Engineer: A histidine sits midway along a target strand, with the binder's own strand running beside it. The target is a Streptomyces recombinase family protein, possibly just one domain, and the binder is a 93-residue minibinder.

Target: MNDVRVAAIASLTPLEELDSDPFLVDTRAQHAVCARWAVERGYVLARELHCYGVRPDHDALWADVESGEVDVFVAANERVLARALTSVPEFRAECARRGVRVETAGGPLPLYDSAAKAAVHRRLSMPTAGYDGT

Starting binder: PSREELRRKFREYLEELIENDEITPEEAEEFEEYLEEFLENIKKRLFYSPDALLKKLDPEERELVEEFKEVFGDNGANFGIELFLHVRRFRRR

Structure prediction before any mutation:
Amino acid sequence: MNDVRVAAIASLTPLEELDSDPFLVDTRAQHAVCARWAVERGYVLARELHCYGVRPDHDALWADVESGEVDVFVAANERVLARALTSVPEFRAECARRGVRVETAGGPLPLYDSAAKAAVHRRLSMPTAGYDGT
Amino acid sequence: PSREELRRKFREYLEELIENDEITPEEAEEFEEYLEEFLENIKKRLFYSPDALLKKLDPEERELVEEFKEVFGDNGANFGIELFLHVRRFRRR
């Protein structure tokens, strides 16, 4: 009960938006950046989250915070948070209300390029094509 | 259903797709590996998939999502939705 416990947030740009927003193509790289951030601080990576336009009032998002399983949310950068959540300001406000930290790790993430994007997206990407965010 | 029953049912689903030339055996193997990664990290990996995406699945796939839900709760259902949508992205039909 003495370790700081981290939930790493990852998300993806939907396939149909990659030409205009080519940044979030690999959730493993996002979680790896967060894991390194946690290790550098002596924190424990407790959760790897896959979030695709999640509302901050989604009760399941907060269960681990209430149980003490998660003390810090971390994402690779602000673009991840913007994709993962329907409202980053509401998420930050709810975190502040609950006393849970929200951090960004920083660090290089793979950028979508033509051939590599097709291969990565086809093989390992999350199925976000056709998702309308409702 | 048990974990082994889920594995078997998912394999049967993939084998049907292979027989119908909708996916290749190599693609099916990758989908089974994705399932195994979930099973190996069941407490650590959390999925937040919108319920609206369930409508994009066919009846057999929706039935399997319900079985994931029975074994693993809402997280299992959310994983299942993502898994089957991922498979459908590769299907040639």
């Amino acid at each position: 009960m003495n370790d700081v416990r981290v939930a790493a947030i990852a998300s993806l740009t939907p396939l149909e938006e990659l030409d205009s927003d080519p940044f979030l193509v690999d959730t493993r790289a996002q979680h790896a950046v967060c894991a390194r951030w946690a290790v550098e601080r002596g924190y424990v990576l407790a959760r790897e989250l896959h979030c695709y336009g999640v509302r901050p009032d989604h009760d399941a998002l907060w269960a681990d915070v209430e149980s003490g399983e998660v003390d810090v949310f971390v994402a690779a950068n602000e673009r991840v948070l913007a994709r993962a959540l329907t409202s980053v300001p509401e998420f930050r406000a709810e975190c502040a209300r609950r006393g849970v930290r929200v951090e960004t790790a920083g660090g290089p993430l793979p950028l979508y390029d033509s051939a590599a994007k097709a291969a990565v997206h086809r093989r390992l990407s999350m199925p976000t094509a056709g998702y309308d965010g409702t | 259903p048990s974990r082994e029953e889920l594995r078997r049912k998912f394999r049967e689903y993939l084998e049907e797709l292979i027989e119908n030339d909708e996916i290749t055996p190599e693609e099916a193997e990758e989908f089974e590996e994705y399932l195994e990664e979930f099973l190996e990290n069941i407490k650590k990996r959390l999925f937040y998939s919108p319920d609206a995406l369930l409508k994009k699945l066919d009846p057999e796939e929706r039935e399997l999502v319900e079985e994931f839900k029975e074994v693993f709760g809402d997280n299992g259902a959310n994983f299942g939705i993502e898994l089957f949508l991922h498979v459908r992205r590769f299907r040639r039909r």

Analyst: That is the target's His50. Every structure and binding effect we discuss comes from computation, with nothing measured in a laboratory. Each variant is compared with the template, the best binder so far.

Engineer: What does E30Y do in the binder's second helix?

Analyst: It is predicted to be harmless. Glu30's salt bridge with the target's Arg123 goes, and tyrosine only grazes the target's Asp26 and Arg28. The pose shifts and binder Tyr48 gains a backbone hydrogen bond, which may compensate. The template stays.

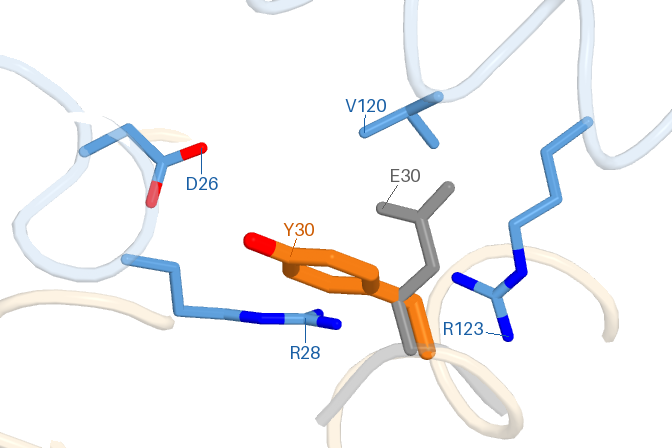
E30Y near target Asp26, Arg28 and Arg123, with the old binder laid onto the new pose, the old side chain gray, the new one orange and target residues blue. Here and below, any dashes link polar atoms that lie close in one sampled model; the text follows the consensus of the predictions, so the two can differ.

Engineer: And E37K/R45M/L46E, spanning that helix and the strand?

Analyst: The modelled interface deteriorates, and no reliable pose emerges. Binder Glu37 and Arg45 had formed salt bridges with the target's Arg28 and Glu48, while Leu46 paired with its strand. Losing complementary charges plausibly hurts, but no swap can be singled out.

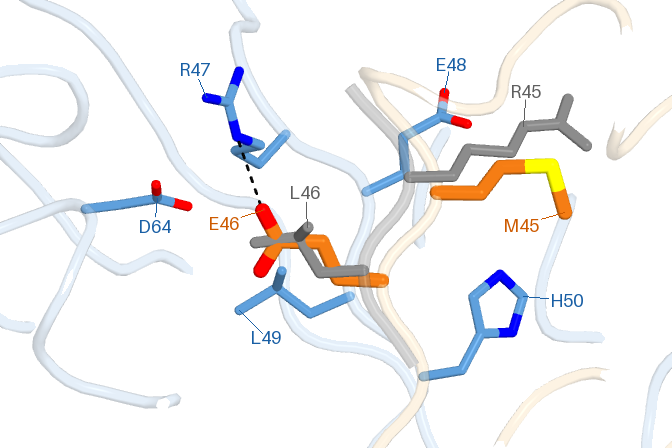
L46E and R45M beside target Arg47, Glu48, Leu49 and His50.

Engineer: What about L46K alone?

Analyst: Computed binding goes up, and this becomes the template. Like leucine, lysine rests against the target's Arg47 and Leu49 and makes backbone hydrogen bonds with Glu48 and His50. The pose shifts, but the contacts don't explain the gain, since lysine brings a like charge near Arg47.

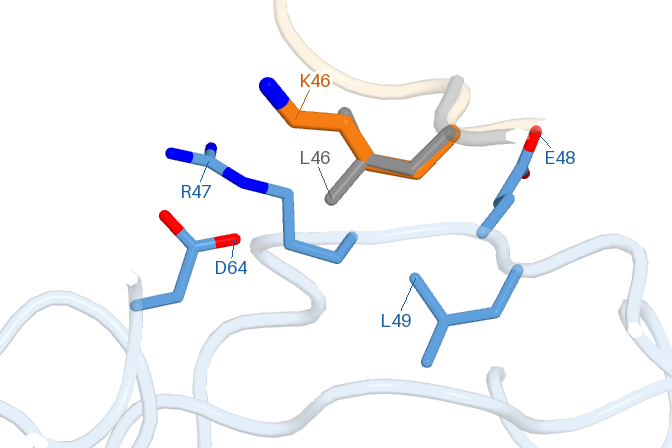
L46K with target Arg47, Glu48, Leu49 and Asp64.

Engineer: How does F31L/K43P/P50H fare, in the second helix and the loops flanking the strand?

Analyst: It is predicted to be harmful. Binder position 31 loses the target's Leu124, position 50 loses a faint touch with Tyr52, and position 43 still only brushes Arg47. Binder Lys46 and Tyr48 also leave the target's Leu49, suggesting looser strand packing, though the blame can't be divided.

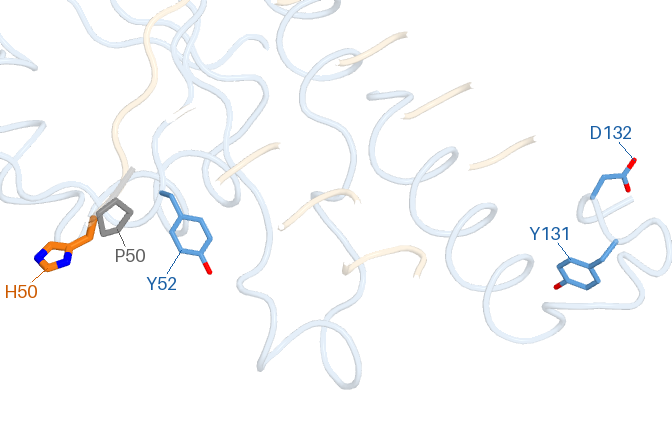
P50H near target Tyr52, Tyr131 and Asp132.

Engineer: And F31Q by itself?

Analyst: Computed binding hardly moves, so the template stands. Polar glutamine gives up phenylalanine's hydrophobic contact with the target's Leu124, while the shifted pose lets binder Glu27 form a salt bridge with the target's Arg122. The ring appears dispensable.

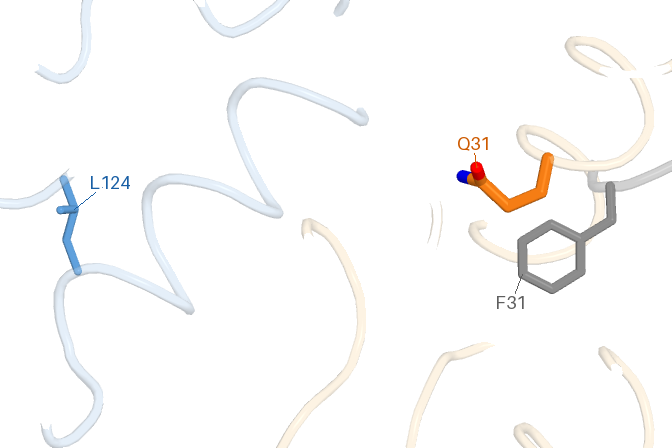
F31Q near target Leu124.

Engineer: What happens with E30D/S49Y/H86K, in the second helix, the loop after the strand and the fifth helix?

Analyst: The modelled interface improves greatly, making this the template. Binder Tyr49 lies against the target's Tyr52, which serine scarcely reached. In a shifted pose, binder Asp30 and Phe90 meet the target's Met126, while Lys86 gives up histidine's contact with Leu124. Aromatic packing is an appealing explanation, but no swap is isolated.

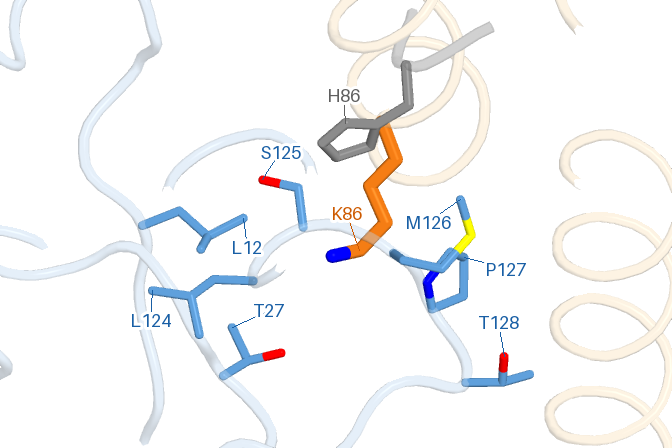
H86K near target Leu12, Leu124, Ser125 and Met126.

Engineer: What of E82S, in the fifth helix?

Analyst: It is predicted to impair binding severely. Glu82 rests against the target's His50 and hydrogen-bonds to it, whereas serine, probably too short, keeps no lasting contact. The salt bridge from binder Lys56 to the target's Glu16 also disappears.

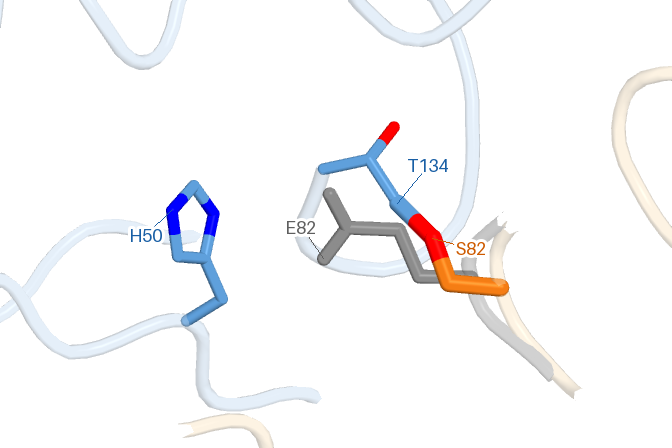
E82S with target His50 and Thr134.

Engineer: Does D30Q change anything?

Analyst: Computed binding stays level, and the template keeps aspartate. Glutamine trades contact with the target's Met126 for contact with Ala129 and a hydrogen bond to its backbone. A negative charge seems unnecessary here.

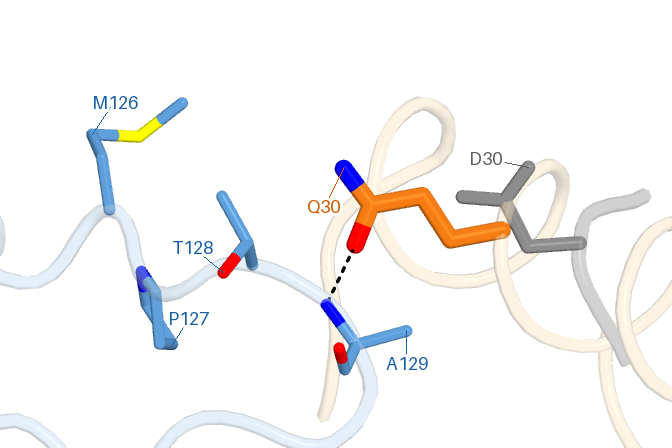
D30Q beside target Met126, Pro127, Thr128 and Ala129.

Engineer: And R45N, on the strand?

Analyst: Computed binding goes down sharply. Arginine's salt bridge with the target's Glu48 gives way to a hydrogen bond with His50, and the pose shifts. A short, neutral amide apparently cannot replace that long-reaching charge pair.

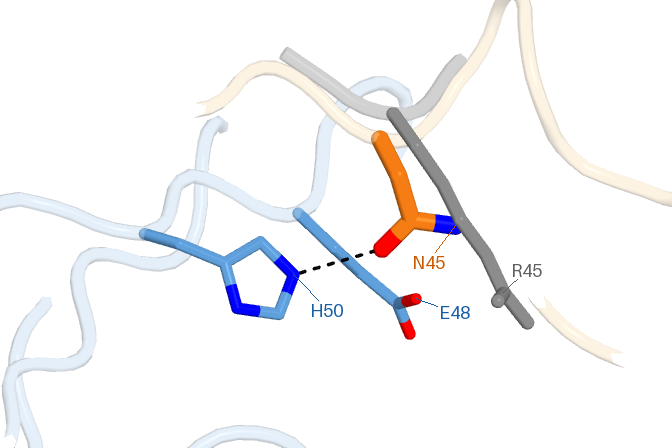
R45N with target Glu48 and His50.

Engineer: How about combining D30T/K46Y/E82T?

Analyst: Together they are predicted to be very harmful. Binder Thr82 loses the target's His50, Tyr46 keeps the backbone pairing but leaves Leu49, and Thr30 just skims Pro127. The serine result makes position 82 a suspect, although the other swaps may contribute.

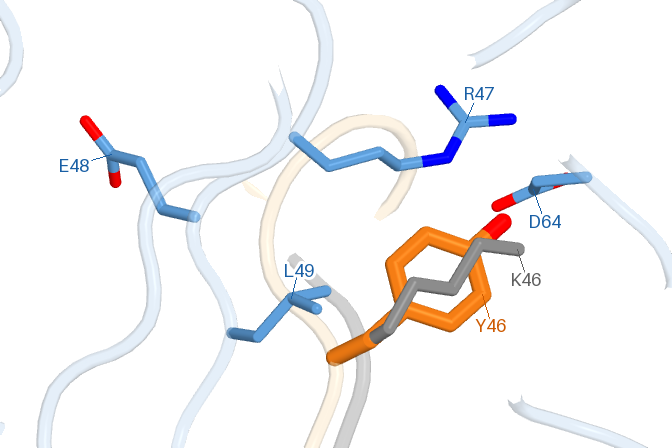
K46Y beside target Arg47, Glu48, Leu49 and Asp64.

Engineer: What does D30Y do on this template?

Analyst: It is predicted to be harmless and is not carried forward. Tyrosine leaves the target's Met126 and only brushes Arg28 as the pose shifts. Position 30 seems to tolerate quite different side chains.

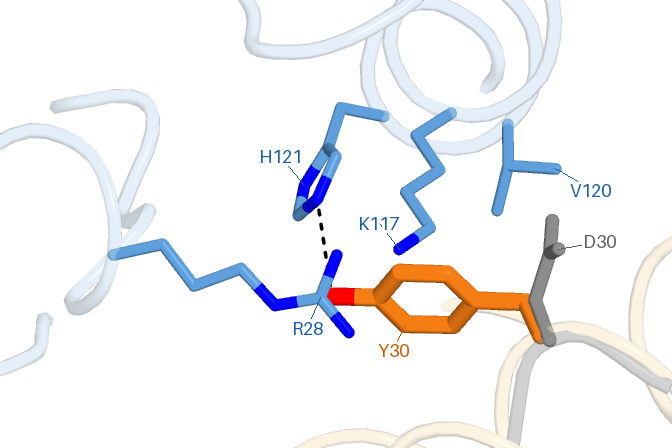
D30Y near target Arg28, Lys117, Val120 and His121, with the old binder laid onto the new pose.

Engineer: And reversing a charge with E82R?

Analyst: The modelled interface deteriorates badly. Arginine retains both the contact and the hydrogen bond with the target's His50, and even adds a salt bridge to Asp132, so the contacts don't explain the drop. Taken with serine and threonine, it suggests that glutamate's charge and reach both matter.

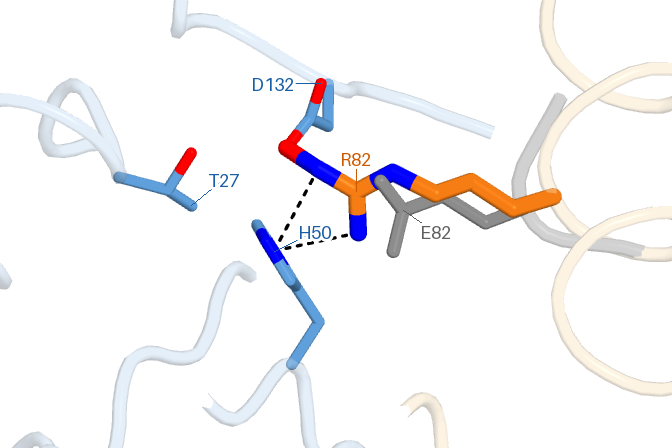
E82R with target Thr27, His50 and Asp132.

Engineer: What about R89L, further along that helix?

Analyst: This swap is predicted to improve binding and joins the template. Arginine had hydrogen-bonded to the target's Ser125 and the backbone of Thr13. Leucine instead settles against the target's Ala119 and Val120, and its backbone bonds to Arg123. As the pose shifts, binder Phe90 moves from Met126 to Ala115. That nonpolar helix face probably suits a hydrophobic side chain.

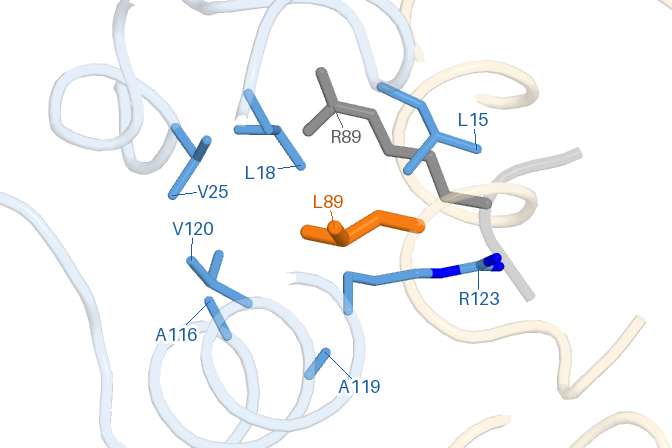
R89L among target Leu15, Ala116, Ala119, Val120 and Arg123.

Engineer: How does F47R/Y48L/R88D do, in the strand and fifth helix?

Analyst: Computed binding goes down steeply. Binder Leu48 keeps the backbone pairing and touches the target's Cys51 and Leu61, but loses tyrosine's reach to Val54, His58 and Ala60. Binder Arg47 still meets the target's His50, while Asp88 loses the backbone bond to Arg123. Binder Glu37's salt bridge breaks too. An underfilled patch around position 48 is one possible cause among several.

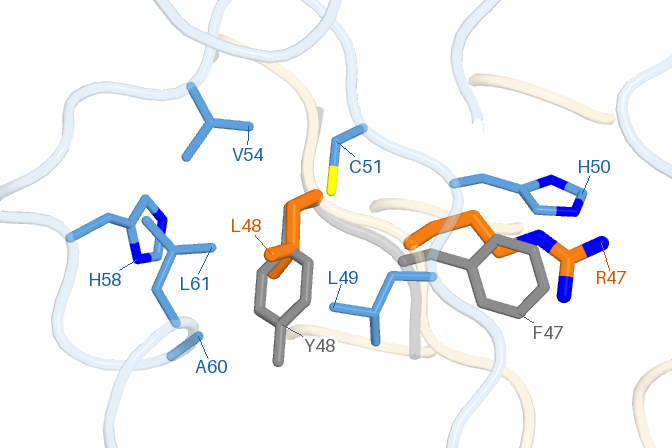
Y48L and F47R with target His50, Cys51, Val54, His58, Ala60 and Leu61.

Engineer: And R91Q, in the binder's tail?

Analyst: The modelled interface is essentially as good, and the template is unchanged. Arg91's backbone hydrogen bond with the target's Arg123 disappears with nothing replacing it, so that bond seems to contribute little.

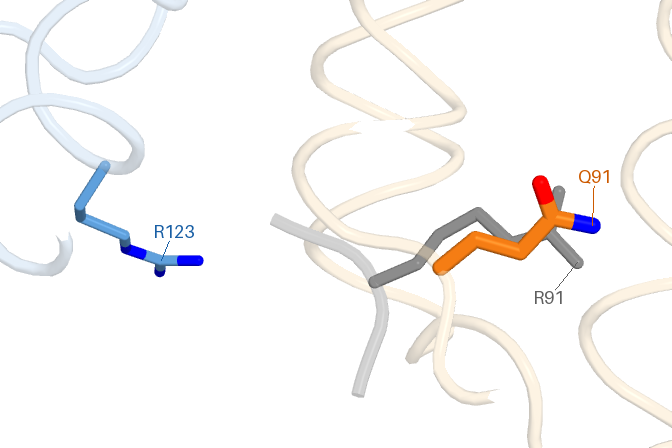
R91Q near target Arg123.

Engineer: What does F47L do alone?

Analyst: It is predicted to be harmless, with no clear gain to keep. Leucine sits against the target's His50 as phenylalanine does, which suggests this contact needs no aromatic ring.

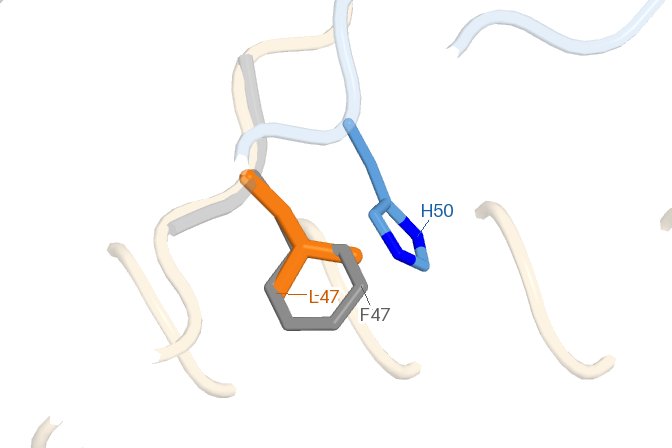
F47L against target His50.

Engineer: Which design comes out best overall?

Analyst: The template carrying E30D/L46K/S49Y/H86K/R89L. Its predicted binding is far better than the starting binder's, and its interface is modelled with confidence.

Final binder: PSREELRRKFREYLEELIENDEITPEEAEDFEEYLEEFLENIKKRKFYYPDALLKKLDPEERELVEEFKEVFGDNGANFGIELFLKVRLFRRR

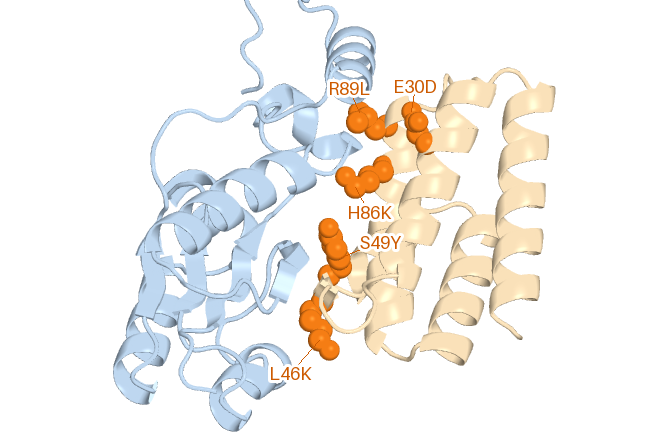
The whole final complex, with the target pale blue, the binder pale orange and side chains that differ from the start shown as orange spheres.

Engineer: So what does this target want from a binder?

Analyst: The predictions favor a strand whose backbone, at binder positions 44, 46 and 48, pairs with the target's Glu48, His50 and Tyr52. The clearest side-chain preferences are binder Arg45 opposite the target's Glu48 and binder Glu82 against His50. Lysine is favored over leucine at binder position 46, and hydrophobic Leu89, beside Phe90, suits the target helix around Ala119 and Val120.

With less direct evidence, they favor large aromatics at binder positions 48 and 49, covering the target's patch from Cys51 to Leu61 and its Tyr52, and an acid at position 37 facing the target's Arg28. Binder positions 30, 31, 47 and 91 tolerate the single swaps tried. The changes to avoid, on these predictions, are shortening Glu82, reversing its charge, and trading Arg45 for a short neutral residue.